A phenylalanine on a β-strand, accompanied by a proline-rich loop and a pair of helical tryptophans, marked the binding site on the target, a DUF6593 domain-containing protein from Mycenaceae. A 67-residue minibinder was mutated against this site. All structures and binding outcomes described here were computed rather than measured.

Target sequence: MSSRQRPGEPPQFSSSQETSTPAPVPVVLTWPDPAAPLGTPPAYEDARVPVEAVTYTLSPQGFNTLLVLPPADWPDSRPRYHIAVSLNCMNPFSFITTIHSGASDSGPVVGEFEMGISTIPGTVCLGDCQRQIKDVLRMQGHPRWVWHFGDDTTRHLRWELNNFRTGVWNCFLASDRHPAPTPLKIAQFKGAPYTGTERTQPATLRVYPLGQALFDEILISVLLVERKRLQPPPPEGLKGWWSWS

Starting binder sequence: SSVEEVLSAIRQIARYSKKLLERMGFSSPFINEFVLAAAAAILRRKDVEVSPEIAEHLREVLDEVSQ

The binder engaged the target through two helices and their connecting loop. Helix 1 lay along target L230, P232 and P235, the loop met target N64 and V85, and helix 2 covered target L87 and P92. Both helices reached the strand phenylalanine, F95. Each mutation was made in, and compared with, the best binder so far, termed the working design.

## Mutant 1: F26E

Predicted binding of the F26E mutant was severely impaired. In the binder's connecting loop, F26 had rested against target N64 and V85; with glutamate there, the binder could not be placed reliably. Replacing a hydrophobic ring with a charge beside valine was probably costly, and the mutation was discarded.

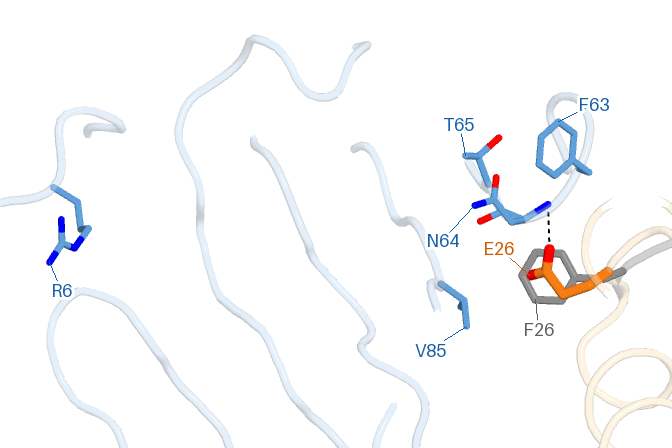
F26E with target R6, F63, N64, T65 and V85; in close-ups, the old side chain is gray, the new one orange and target residues blue. Here and below, any dashes link polar atoms that lie close in one sampled model; the discussion ignores those that don't recur across predictions.

## Mutant 2: S28Y

For S28Y, the computed verdict was a roughly equivalent binder. Neither serine nor tyrosine at this helix 2 position kept a stable contact with the target, so the added ring apparently found no partner. Serine was retained.

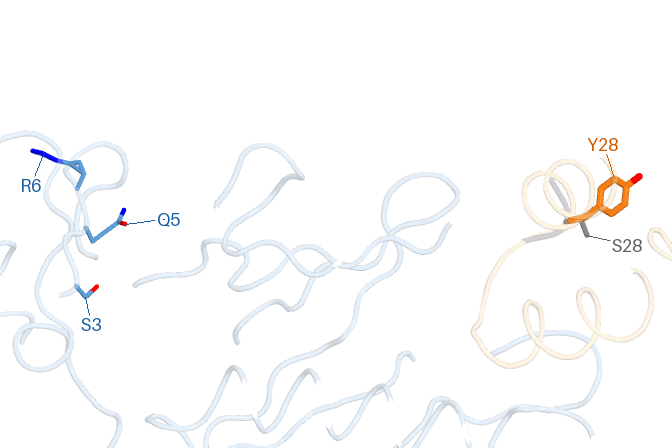
S28Y, shown with target S3, Q5 and R6.

## Mutant 3: K46V

In the K46V mutant, binding was predicted to be about as strong as in the working design. K46 in helix 2 had leaned on target W241, whereas the shorter valine made no lasting contact. The lysine contact therefore seemed dispensable, although the mutation was not adopted.

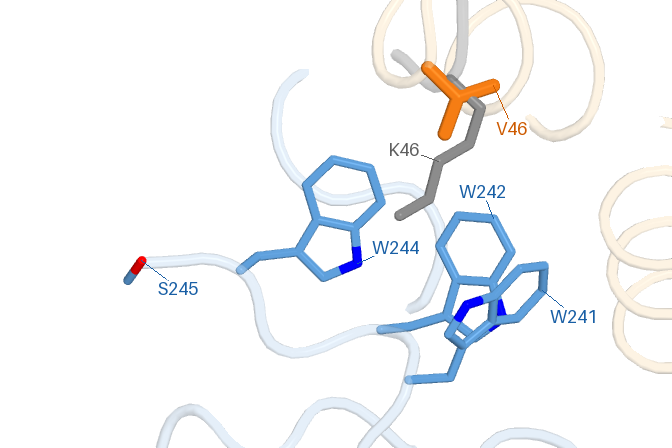
K46V, shown with target W241, W242, W244 and S245.

## Mutant 4: F26P

The F26P mutant was compared with the working design, and its modelled binding was judged far worse. Proline gave up the loop's contacts with target N64 and V85 and only grazed P60 and R199. The binder shifted: its Y16 and M24 gained target P234 and L230, respectively, but its L20 left F95 and R227, and its Q12 left P235. Proline's small ring and restricted backbone may both have contributed.

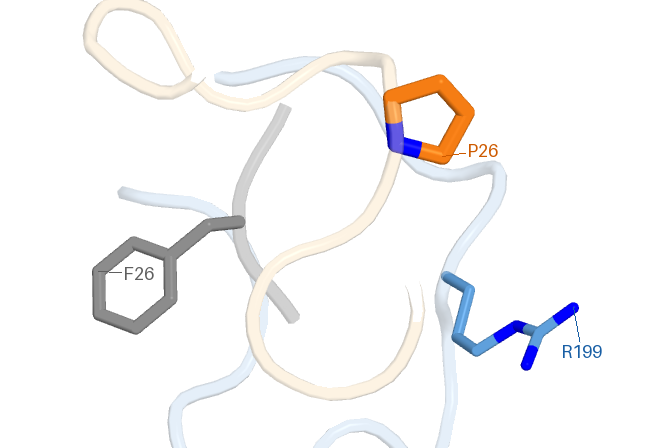
F26P with target R199, the old binder superimposed on the new pose.

## Mutant 5: M24A

Predicted binding was impaired by M24A. Methionine, at the end of helix 1, had reached target V85, while alanine merely brushed L230. A new contact between binder I42 and target W244 evidently did not make up for the shortened side chain, and methionine stayed.

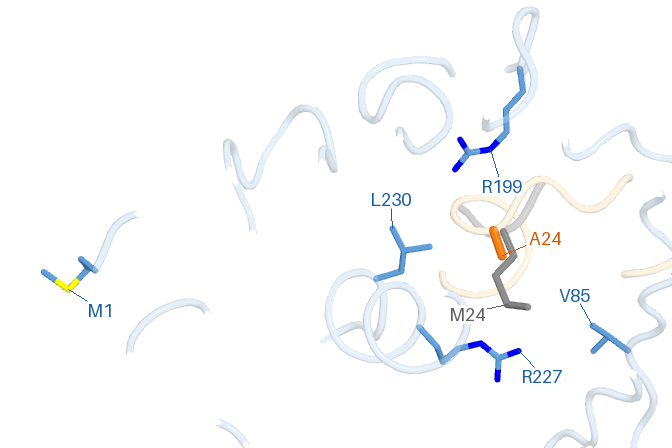
M24A, shown with target M1, V85, R199, R227 and L230.

## Mutant 6: S1E

The prediction for S1E was an essentially equivalent binder. The binder's N-terminal serine had no persistent partner, and glutamate came to lie against target W241. A contact made from a potentially mobile chain end may be worth little; the mutation was not kept.

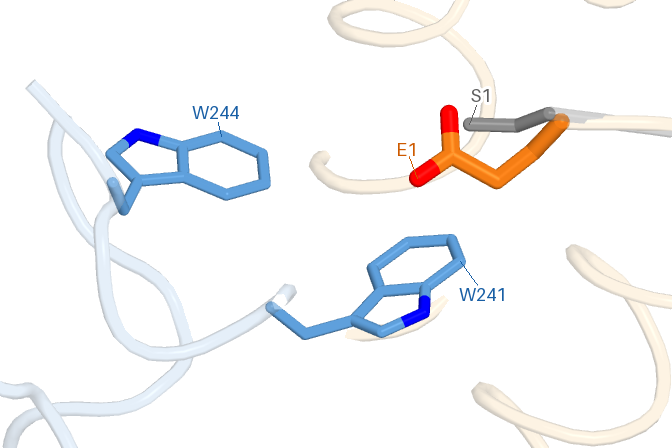
S1E, shown with target W241 and W244.

## Mutant 7: I42W

In the I42W mutant, the modelled association was weaker than in the working design. I42 in helix 2 had sat against target P92, and tryptophan exchanged this for F93, W241 and W244. Despite those aromatic neighbours, the bulky indole may have fitted less well than isoleucine, which was retained.

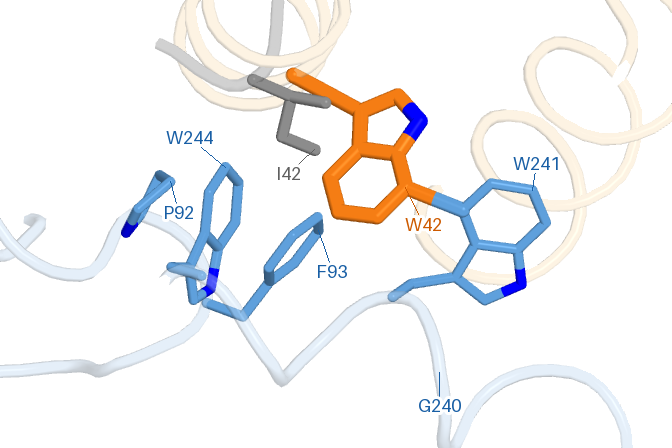
I42W, shown with target P92, F93, G240, W241 and W244.

## Mutant 8: M24H

Set against the working design, M24H was predicted to bind worse. Histidine met target R227 and L230 instead of V85, and the binder moved. Binder Y16 gained target W242 and a hydrogen bond to the P232 backbone, but binder Q12, K19 and L20 lost P235, P232 and R227, respectively. The rigid ring may have seated helix 1 less favourably than flexible methionine did.

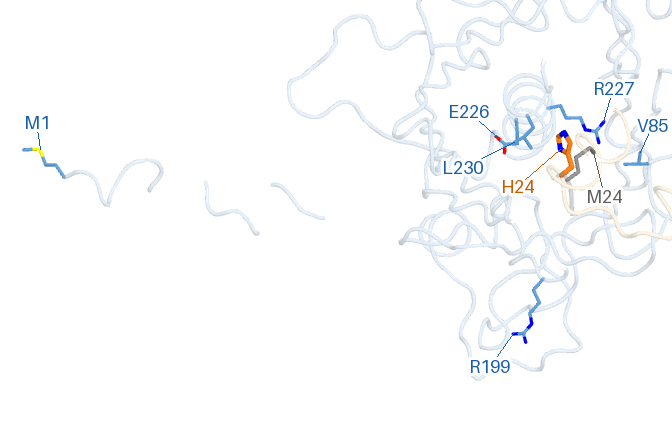
M24H, shown with target M1, V85, R199, E226, R227 and L230.

## Mutant 9: F26L

Predicted binding improved with F26L. Leucine preserved the loop's contacts with target N64 and V85 while the binder settled into a different position. Binder Y16 gained hydrogen bonds to target Q231 and the P232 backbone, along with contact with P234; binder Q12, I13 and E33 lost P235, F93 and F63, respectively.

Together with the glutamate and proline results, this suggested that position 26 needed a hydrophobic side chain of sufficient reach, with leucine allowing a better overall fit than phenylalanine. The F26L mutant became the working design.

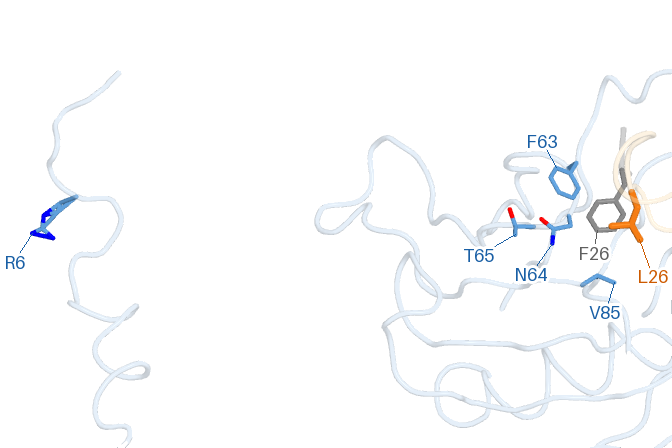
F26L, shown with target R6, F63, N64, T65 and V85.

## Mutant 10: R23M

For R23M, the computed verdict was a greatly impaired binder. R23 in helix 1 had lain against target Y194 and L230 and hydrogen-bonded to the L230 backbone. Methionine still touched L230, and its backbone bonded to target R199, but its side chain could not donate arginine's hydrogen bond. Binder Y16 also lost target P234 and P235, and binder L20 lost P232, suggesting that arginine helped hold the helix against the proline-rich loop.

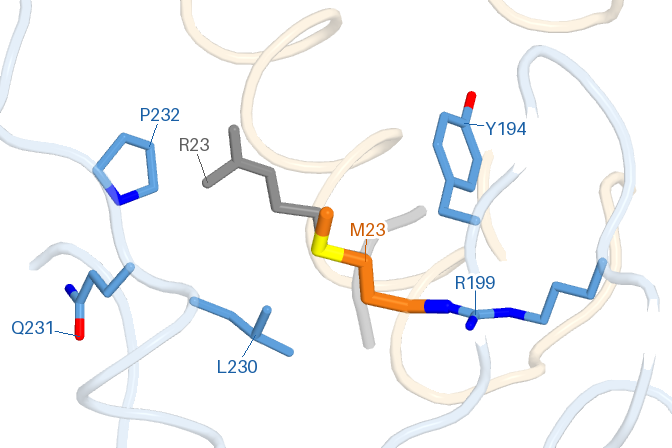
R23M, shown with target Y194, R199, L230, Q231 and P232.

## Mutant 11: M24N

The M24N mutant was expected to bind about as strongly as the working design. In the F26L background, binder M24 contacted target F95 and R227. Asparagine gave up F95 but stayed against R227 and hydrogen-bonded to it, plausibly an even trade. Elsewhere, the binder's E22 backbone bonded to target R199, its F34 gained S94 and its L20 lost R227. Methionine was kept.

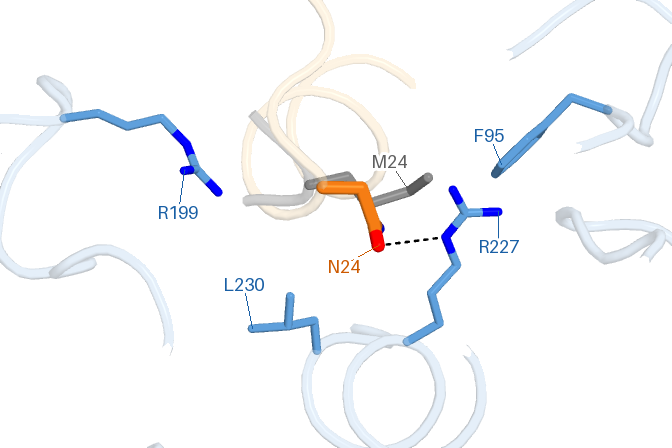
M24N, shown with target F95, R199, R227 and L230.

## Mutant 12: N32R

When N32R was compared with the working design, its computed binding was judged about equal. Neither residue at this helix 2 position engaged the target consistently, which probably explained why the added charge mattered little. The working design was unchanged.

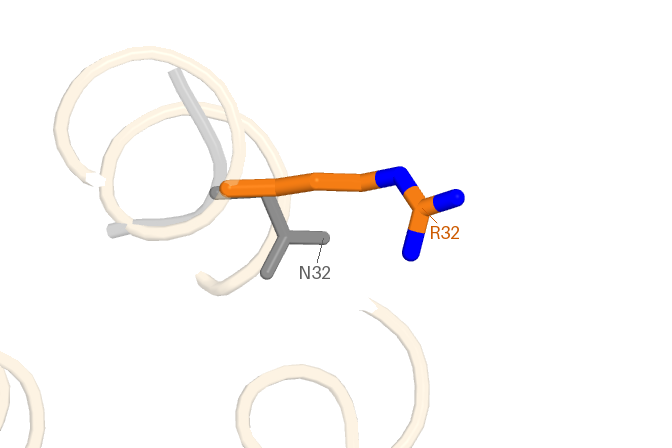
N32R, with no target residue near enough to be drawn.

## Mutant 13: L21G

Predicted binding was improved in the L21G mutant. L21 in helix 1 had touched target F95, and glycine made no stable contact. However, binder L26 now reached F95, and binder F34 gained target P92. Binder S27 exchanged a hydrogen bond to the target F63 backbone for one from its own backbone to N64, while binder P29 lost F63.

Removing the side chain may have let the loop and helix 2 fit more closely, outweighing glycine's usual cost in a helix. L21G joined F26L in the working design.

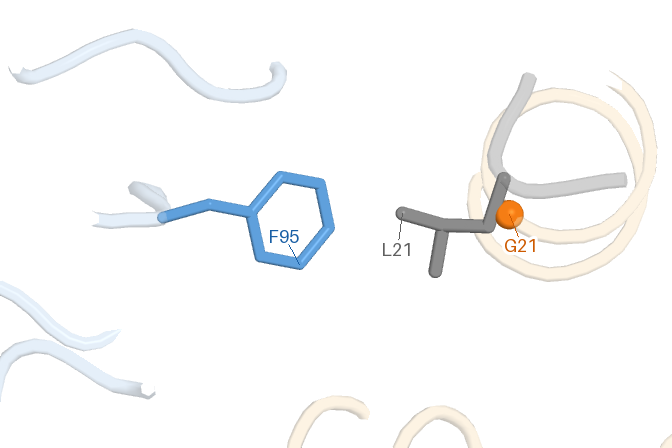
L21G, shown with target F95.

## Mutant 14: R45M

The prediction for R45M was an impaired binder. Both arginine and methionine at this helix 2 position rested on target W244, although binder Y16 lost target W242 and binder R23 lost P232. The local contacts did not explain the result; loss of a cation–π attraction to the tryptophan was one possibility. Arginine was retained.

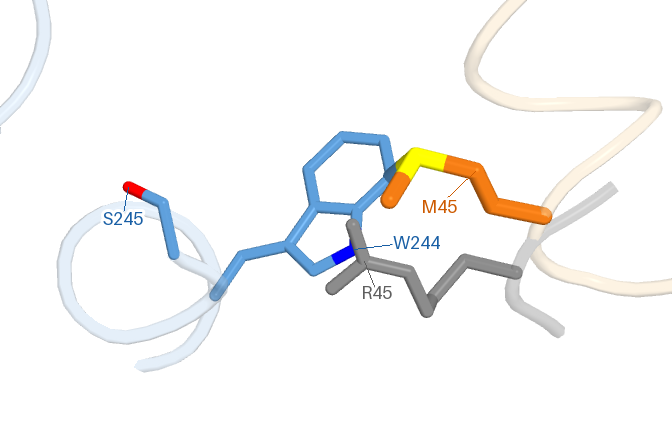
R45M, shown with target W244 and S245.

## Mutant 15: M24N

With M24N now made alongside L21G and F26L, modelled binding was weaker than in the working design. Asparagine again hydrogen-bonded to target R227, but this time preserved methionine's packing against neither R227 nor F95. Binder L20 gained target G116, and binder I42 lost W244. With L21 gone, methionine's coverage of F95 may have mattered more, so that a previously tolerated mutation became unfavourable.

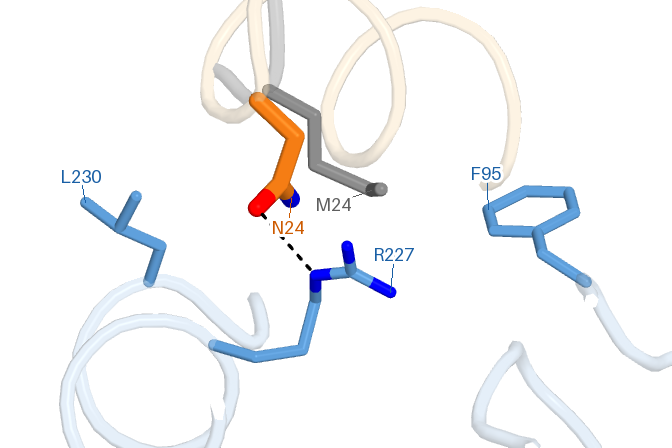
M24N, shown with target F95, R227 and L230.

## Mutant 16: A41G

Relative to the working design, the predicted binding of A41G was judged far worse. A41 in helix 2 had fitted against target P92, which glycine scarcely reached. Binder I13 and E22 gained target F93 and Y194, respectively, but binder Y16 lost W242, R23 lost Y194, and S27 lost its backbone bond to N64. The missing methyl group and a more flexible helix could both have contributed, and alanine was kept.

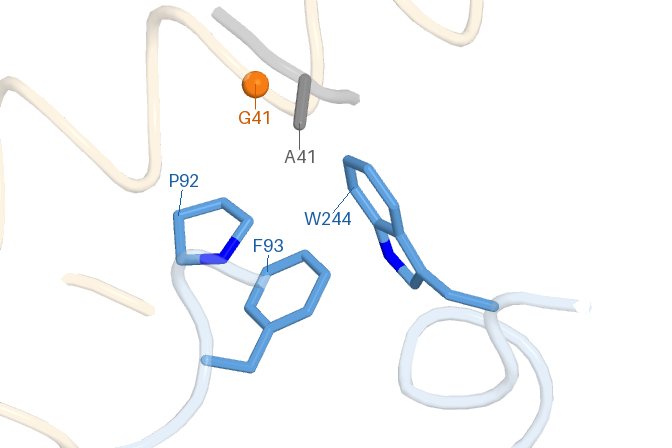
A41G, shown with target P92, F93 and W244.

## Final design and preferences of the site

The best design overall carried L21G and F26L. It was predicted to bind far better than the starting binder, and its interface was modelled with confidence.

Final binder sequence: SSVEEVLSAIRQIARYSKKLGERMGLSSPFINEFVLAAAAAILRRKDVEVSPEIAEHLREVLDEVSQ

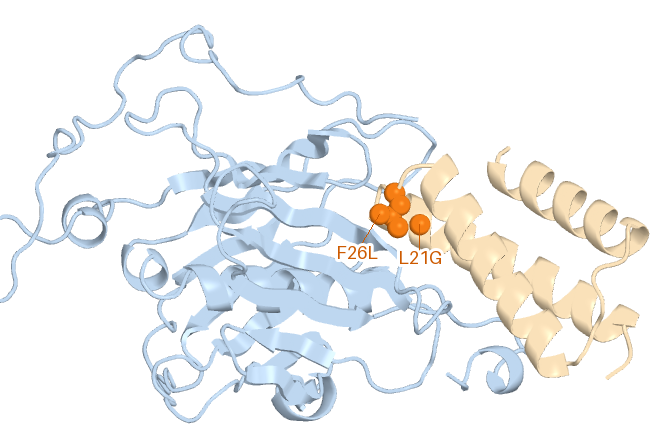
The final complex, with the target pale blue, the binder pale orange and the mutated residues, L21G and F26L, as orange spheres.

In this model, binder Y16, L20 and R23 held helix 1 against the target's L230–P235 loop. Binder F30 and F34 covered the hydrophobic strand surface around target L87 and F95, and binder I42 and R45 reached target W244. The roles of Y16, L20, F30 and F34 were inferred from contacts alone, as none was mutated.

Along the binder, the predictions favoured arginine at 23 for hydrogen bonding to the target backbone, flexible methionine at 24, and leucine at 26 against target V85 and F95, with glycine preferred to leucine at 21. In helix 2 they favoured alanine at 41 against target P92, isoleucine at 42 and arginine at 45. The mutations tried at 1, 28, 32 and 46 made little difference. The predictions argued against glutamate or proline at 26, methionine at 23 or 45, glycine at 41, tryptophan at 42, and alanine or histidine at 24, where asparagine was tolerated only while L21 remained.